# Mutating a nanobody against a bacterial DNA-binding protein

Target, a DNA-binding protein from Pseudomonadota: MKKTLIRAASVVAASVGWTGANAHHALSANYIEEVGEVEGVVVEVFWANPHVHYYVEVTGADGSTRIWDLESSNLNGMASAGWSRDTIQVGDRIRVSGRMGREGRPRLALDRESLEIIE

Starting nanobody: QVQLVESGGGLVQAGGSLRLSCAASGFTGTIDPAWWYRQAPGKEREWVAAIVWGSGSTWYADSVKGRFTISRDNAKNTVYLQMNSLKPEDTAVYYCNVPIYDTGNRLGLYWGQGTQVTVSA

Co-folded model of the target and the binder:
Amino acid sequence: MKKTLIRAASVVAASVGWTGANAHHALSANYIEEVGEVEGVVVEVFWANPHVHYYVEVTGADGSTRIWDLESSNLNGMASAGWSRDTIQVGDRIRVSGRMGREGRPRLALDRESLEIIE
Amino acid sequence: QVQLVESGGGLVQAGGSLRLSCAASGFTGTIDPAWWYRQAPGKEREWVAAIVWGSGSTWYADSVKGRFTISRDNAKNTVYLQMNSLKPEDTAVYYCNVPIYDTGNRLGLYWGQGTQVTVSA
């Protein structure tokens, strides 16, 4: 059985009221409403404006790898949700969900409540 | 194939100026956004500035606001960092970073080799 750990910033509890469906009715230029799930190893954390990005290396069934861009909010939005630079670190294996990128691009609009940190 | 070449670093006295460049080549995809980061000895890499390719909108870390200006030349795929009123605290290796999607929708993260900036008191 896979052990799922959510870091102390367990955004689920702190941000339950802020992950509302209301915020993502409108499609951005880069994302669709279909939700996907990504699991992989974090290879970069760009803690920056205009959006924080987590880049995750995902290994396919054939052993090939691809990098996914997990885009979140600006720095103020991250802080308001209780996330910090240390919430997800390079080398962590994580599983997350979010609205998928248009045209098959390997990107997600990260749903912070979905975060699972895996050993 | 993809190359990022930073240049423009050097030794300068406090209060001086330097202009960094990051030229990207060897790709057929798109860039968005472009970032400057820096890393001082014994410290973690920190974000300095960002520019959104399409709109040209810019963002800065609080420690450099009003002193540094990021810009770009779309035709040359080059990002610049104008650094004014330099302080010893700005001493670091400066890196550019660009995410690029190729024509097959593969995402690559590309870093330059870095350029040293040293600001003497």

The site lay across target strands bearing E44, F46, H53, Y55 and T65 to D69, flanked by target loops W47 to H51 and E103 to P106. The nanobody met it with all three CDRs and several framework residues.

Every structure and verdict here reflects a computed view of the interface, not a laboratory measurement. Numbering is sequential along each chain, without an antibody scheme, and residues belong to the binder unless marked as the target's.

## 1. P33W/V52E

P33 in CDR1 had no steady contact, and V52 in CDR2 grazed target P50. The prediction read as a probable gain in affinity, and both mutations were kept. W33 packed against target P50, E52 made no steady contact, and D32 gained a salt bridge to target R107. The broad indole may have covered surface that proline could not reach.

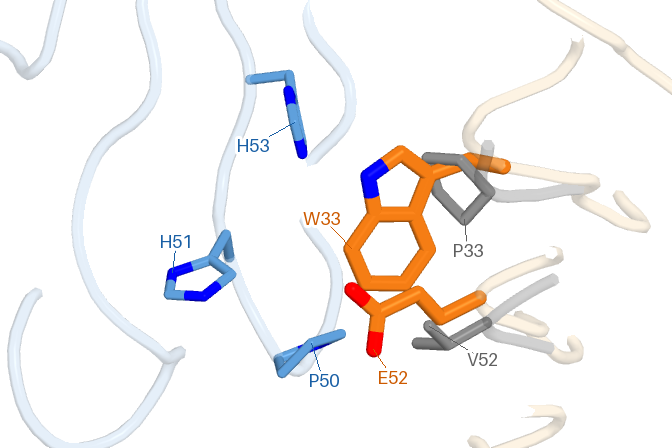
P33W/V52E, old side chains gray and new ones orange, with target P50, H51 and H53 in blue. Only one of the repeated predictions is pictured each time, with dashes for its possible hydrogen bonds; the text counts only contacts that most of the models share.

## 2. D32E/L107F

D32 paired with target R107, while L107 in CDR3 rested on target Y55, I67 and D69. Against the running best, this candidate ranked far lower for predicted binding. E32 bridged to target R105 and R107, but F107 retained only target Y55. A rigid ring may fit there less well than leucine.

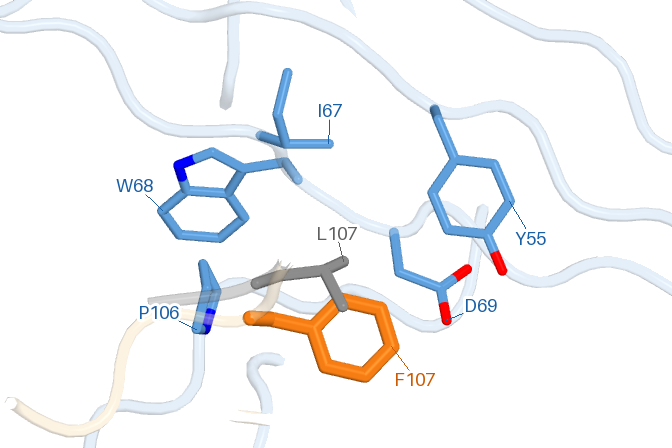
L107F beside target Y55, I67 and D69.

## 3. D32S/L107F

The same salt-bridging aspartate and packed leucine changed, with serine now at 32. As a result, much predicted affinity was lost. The binder could not be placed reliably, leaving no contacts to interpret. The shared L107F was the natural suspect, though never tested alone.

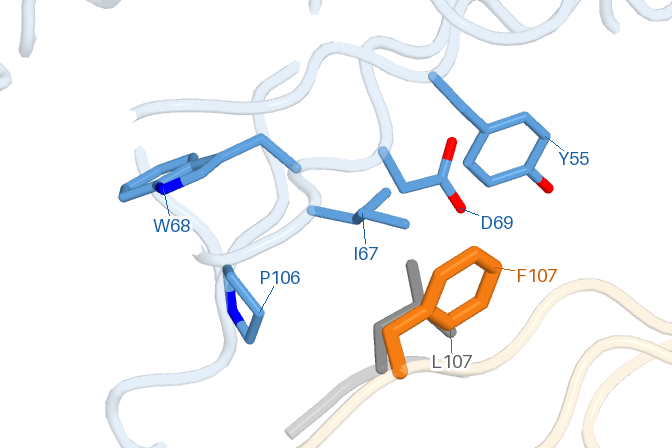
L107F with target Y55, I67 and D69.

## 4. N105K/L107R

N105 in CDR3 hydrogen-bonded to target R66, E103 and R105, and L107 covered the patch around target I67. Modelled binding was far weaker than the running best's, with no dependable pose. Adding positive charges near target arginines, while removing a nonpolar contact, was plausibly costly.

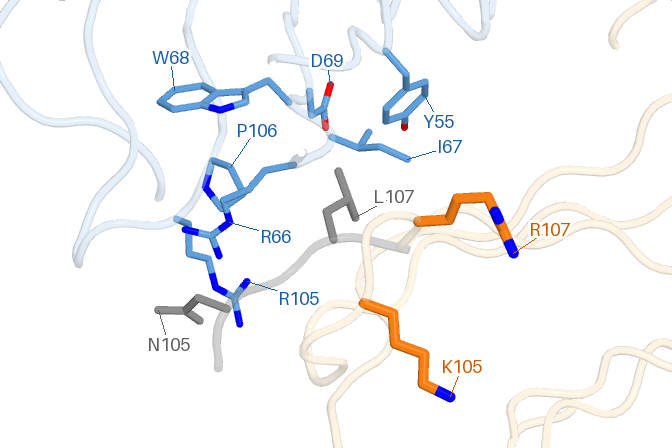
N105K/L107R laid onto the earlier pose, near target Y55, R66, I67 and R105.

## 5. Y101T/L109V

In CDR3, Y101 lay against target R105 and P106, and L109 against target E44, Y55 and I67. The prediction suggested no real difference, so the running best stayed. T101 kept target R105, V109 met target F46 and Y55, and D32 lost its salt bridge. The smaller side chains apparently preserved enough packing.

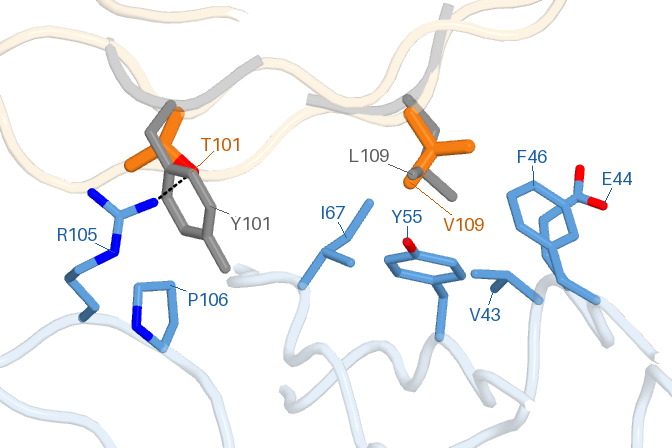
Y101T/L109V near target F46, Y55, R105 and P106.

## 6. T58S/P99A

T58 in CDR2 had no lasting contact, and P99 in CDR3 brushed target Y55. This candidate ranked above the running best for predicted binding and replaced it. Neither position gained contacts, but W33 reached target H51 and W35 traded target A48 for Y55, while L109 left target I67. Removing proline may have let neighbors settle differently.

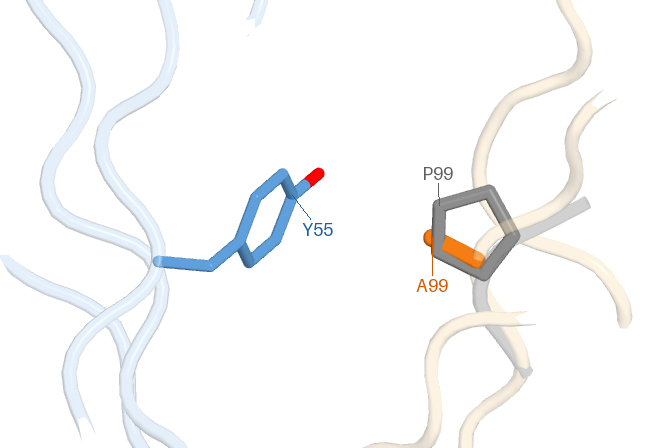
P99A beside target Y55.

## 7. N105P/L107I

N105 supplied hydrogen bonds, and L107 spanned target Y55, I67 and D69. With these mutations, predicted affinity fell sharply. P105 lost the bonds, and I107 held only target I67. Proline cannot donate a hydrogen bond and isoleucine branches closer to the backbone, so either could have spoiled the fit.

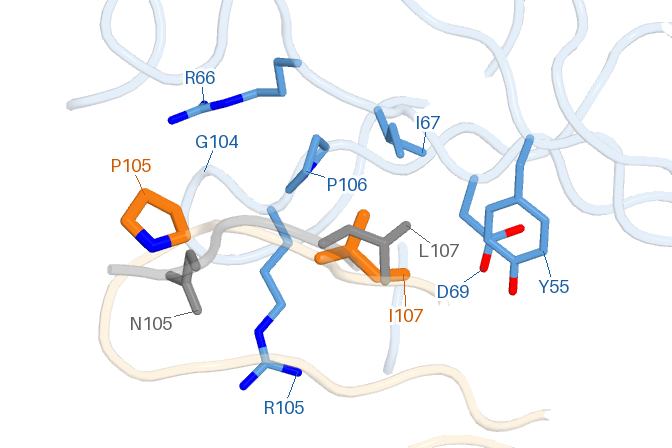
N105P/L107I near target Y55, R66, I67 and R105.

## 8. A50P/R106K

A50 in CDR2 skimmed target N49, while R106 in CDR3 bonded to the target T65 backbone near target R66. Computed binding was on par with the running best, which was retained. Both new residues made only glancing contact, suggesting that the lost hydrogen bond was worth little.

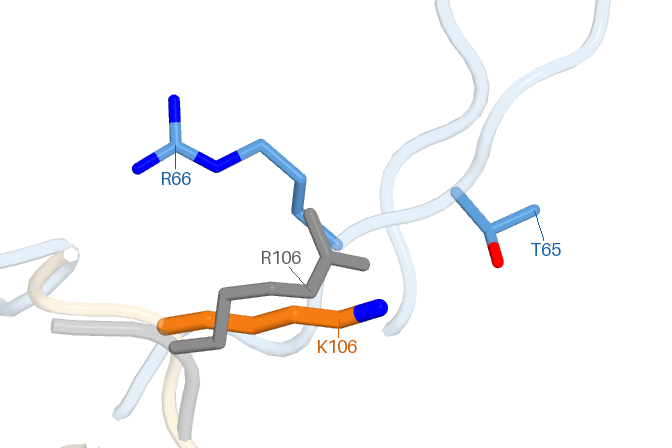
R106K beside target T65 and R66.

## 9. T30S/L109N

T30 in CDR1 lightly touched target R105, and L109 sat against target E44 and Y55. The prediction pointed to a probable loss in affinity. The pose shifted: S30 had no steady partner, N109 moved onto target F46, and framework Y37 and W47 lost packing. A polar amide may be a poor substitute for leucine on this aromatic surface.

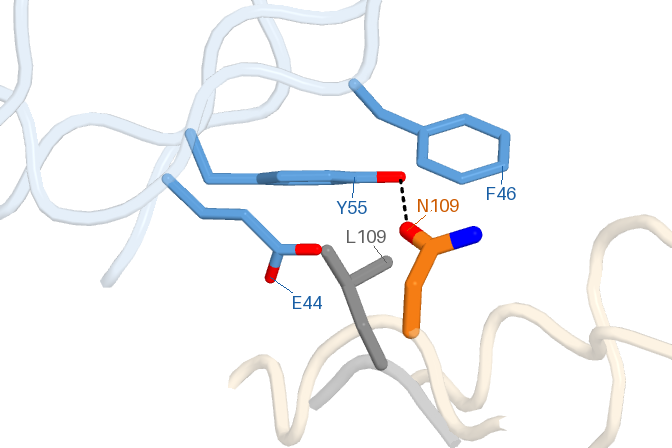
L109N, with the old binder laid onto the new pose, near target E44, F46 and Y55.

## 10. Y101L/N105H

Y101 leaned on target R105 and P106, and N105 bonded to that loop and target R66. The candidate ranked level with the running best for predicted binding and was set aside. L101 kept the packing, and H105 kept the bond to the target E103 backbone. Position 101 apparently did not need a ring.

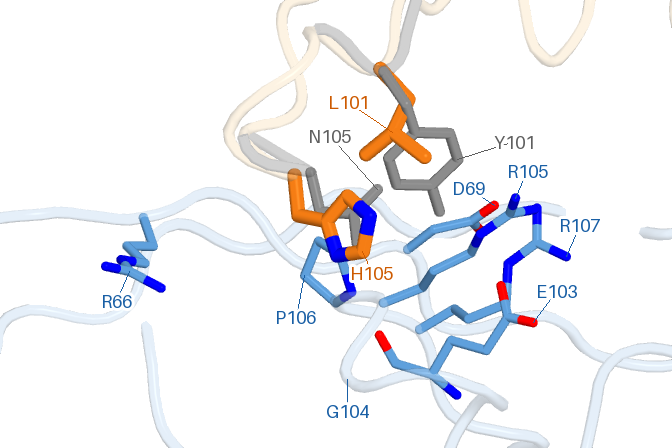
Y101L/N105H near target E103, R105 and P106.

## 11. W33K/R106D

W33 covered target P50, H51 and H53, while R106 sat near the like-charged target R66. These mutations brought a large loss of predicted affinity. D106 formed a salt bridge with target R66, but K33 packed only on target H53 and approached target R107, and W35 lost its aromatic contacts. Repulsion and lost packing probably outweighed the new bridge.

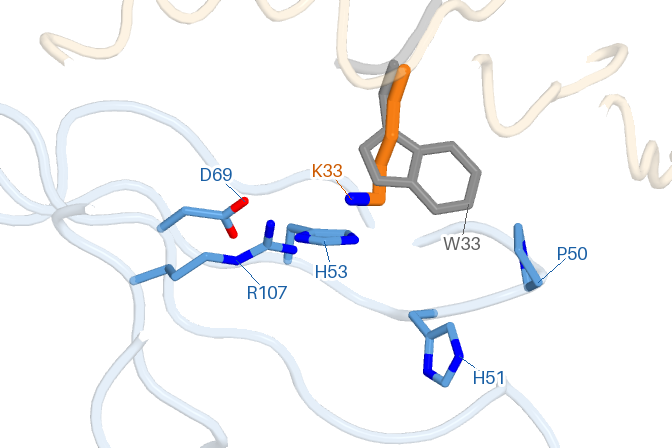
W33K near target P50, H51, H53 and R107.

## 12. A99P/R106D

A99 grazed target Y55, and R106 bonded to the target T65 backbone. Binding was modelled as weaker than the running best's. D106 again paired with target R66 and P99 still grazed target Y55, but W33 lost target H51 and H53. Restoring proline may have undone the earlier adjustment, although D106 could also have contributed.

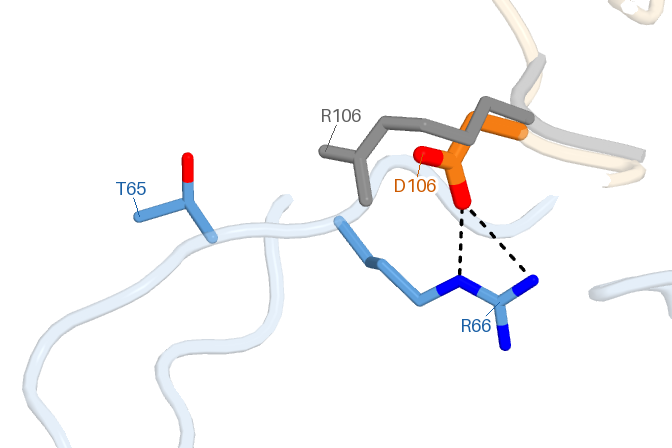
R106D beside target T65 and R66.

## 13. W33I/W59G

W33 lay over target P50, H51 and H53, and W59 in CDR2 over target N49 and P50. The computed verdict was a probable gain in affinity, making this the running best. I33 kept target H53, and G59 made only faint contact. E52 now packed against target P50 and hydrogen-bonded to target H51, despite nearing target E71. Removing the bulky rings may have let it reach this loop.

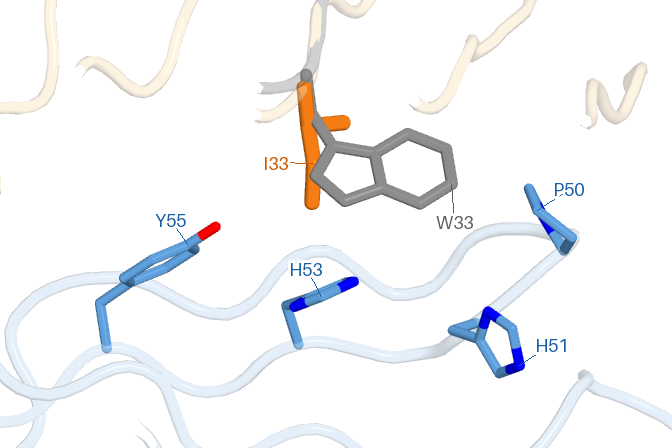
W33I near target P50, H51 and H53.

## 14. G59V/N105L

G59 skirted target N49 and P50, while N105 bonded to target E103 and packed against target R105. Predicted binding ranked far below the running best's. The pose shifted, V59 met target A48, L105 made no hydrogen bond, and W35 and Y37 left target F46. Added bulk, lost polarity or both may have displaced the binder.

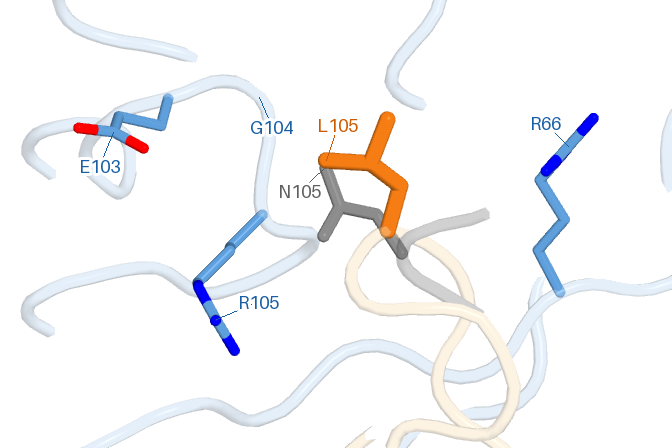
N105L near target E103, G104 and R105.

## 15. G59Y/Y101W

G59 scarcely reached target N49 and P50, and Y101 rested on target R105 and P106. After these mutations, expected affinity dropped steeply. Y59 packed against target N49 and P50, and W101 added target R107, yet E52 lost its bond to target H51. The tyrosine may have crowded out that interaction.

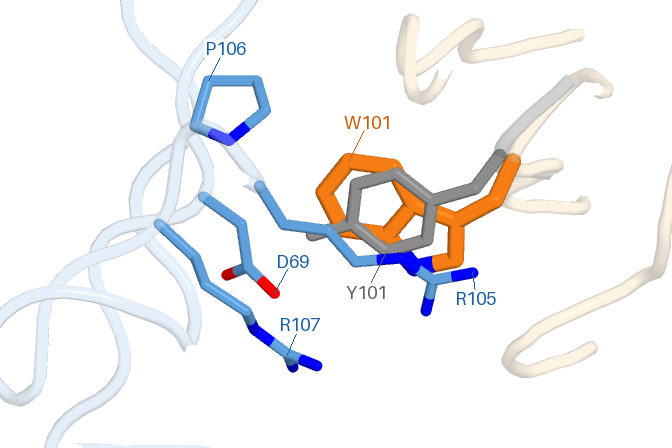
Y101W beside target R105, P106 and R107.

## 16. Y101W/N105H

Y101 and N105 both engaged the loop around target R105. Predicted binding matched that of the running best, which stayed. W101 again reached target R107, and H105 hydrogen-bonded to target R105. Tryptophan thus seemed tolerable, pointing toward G59Y as the previous candidate's likelier problem.

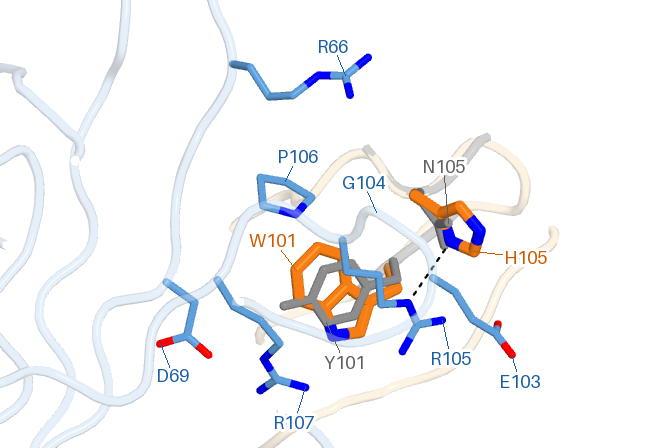
Y101W/N105H near target E103, R105, P106 and R107.

## 17. I33V/R106S

I33 packed against target H53, and R106 bonded to target T65. There was probably no real difference in modelled affinity, and neither mutation was kept. V33 loosened and S106 lost contact, but W35 picked up target H53, A99 packed against target Y55, and W111 bonded to target E44, perhaps compensating.

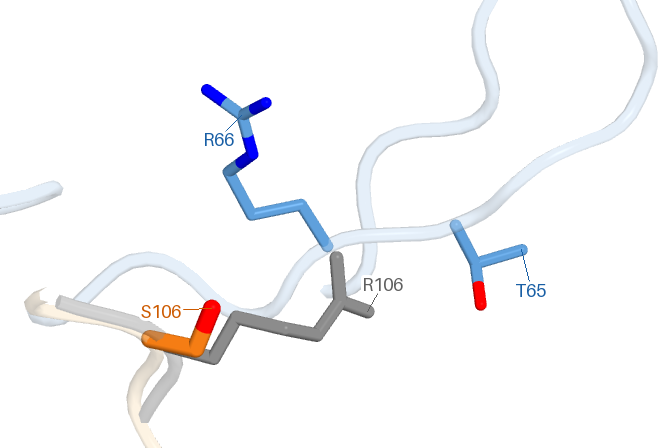
R106S beside target T65 and R66.

## 18. A50P/E52G

A50 brushed target N49 and P50, while E52 engaged target P50 and H51. Compared with the running best, this candidate ranked far lower for predicted binding. The new proline made only light contact, and G52 had no steady contact. Since A50P was tolerated in candidate 8, losing the glutamate's packing and hydrogen bond was the likelier cause.

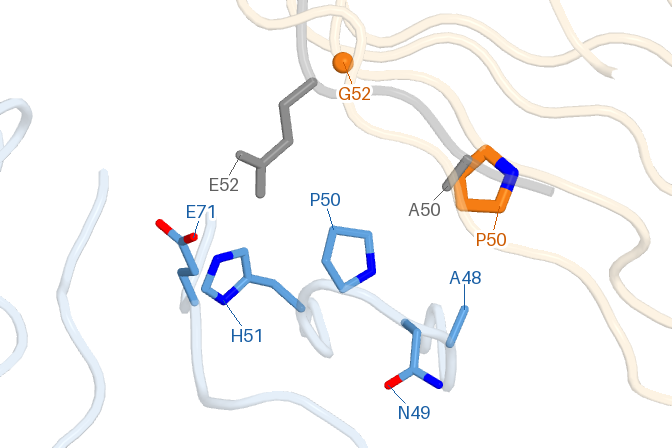
A50P/E52G near target N49, P50, H51 and E71.

## The resulting design and what the target favored

Candidate 13 was the overall best, carrying P33I/V52E/T58S/W59G/P99A relative to the start. Its predicted binding was far better than the starting nanobody's, and its interface was modelled with confidence.

Final sequence: QVQLVESGGGLVQAGGSLRLSCAASGFTGTIDIAWWYRQAPGKEREWVAAIEWGSGSSGYADSVKGRFTISRDNAKNTVYLQMNSLKPEDTAVYYCNVAIYDTGNRLGLYWGQGTQVTVSA

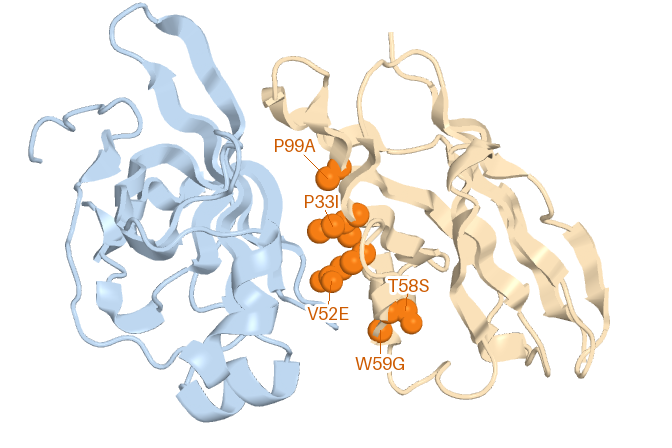
The final complex, target pale blue and binder pale orange, with side chains that differ from the start as orange spheres.

Because mutations came in pairs, preferences at single positions remain inferences. The predictions favored a largely aromatic and aliphatic core: W35, Y37, N97 and W111 on target F46, with L107 and L109 on target Y55. Every candidate replacing L107 fared far worse, whereas 109 tolerated valine.

Around target P50 to H53, they favored a nonpolar residue at 33 and a hydrogen-bonding glutamate at 52, with glycine leaving room at 59. Serine at 58 with alanine at 99 seemed to help indirectly. At the other target loop, D32 paired with target R107, and position 105 suited a hydrogen-bonding asparagine or histidine. Positions 101 and 106 were more permissive, though both D106 candidates lost ground.

The predictions argued against positive charge at 33 or 107, asparagine at 109, stripping the side chain from 52, and restoring bulk at 59 once E52 had engaged. An added salt bridge never made up for disturbed packing.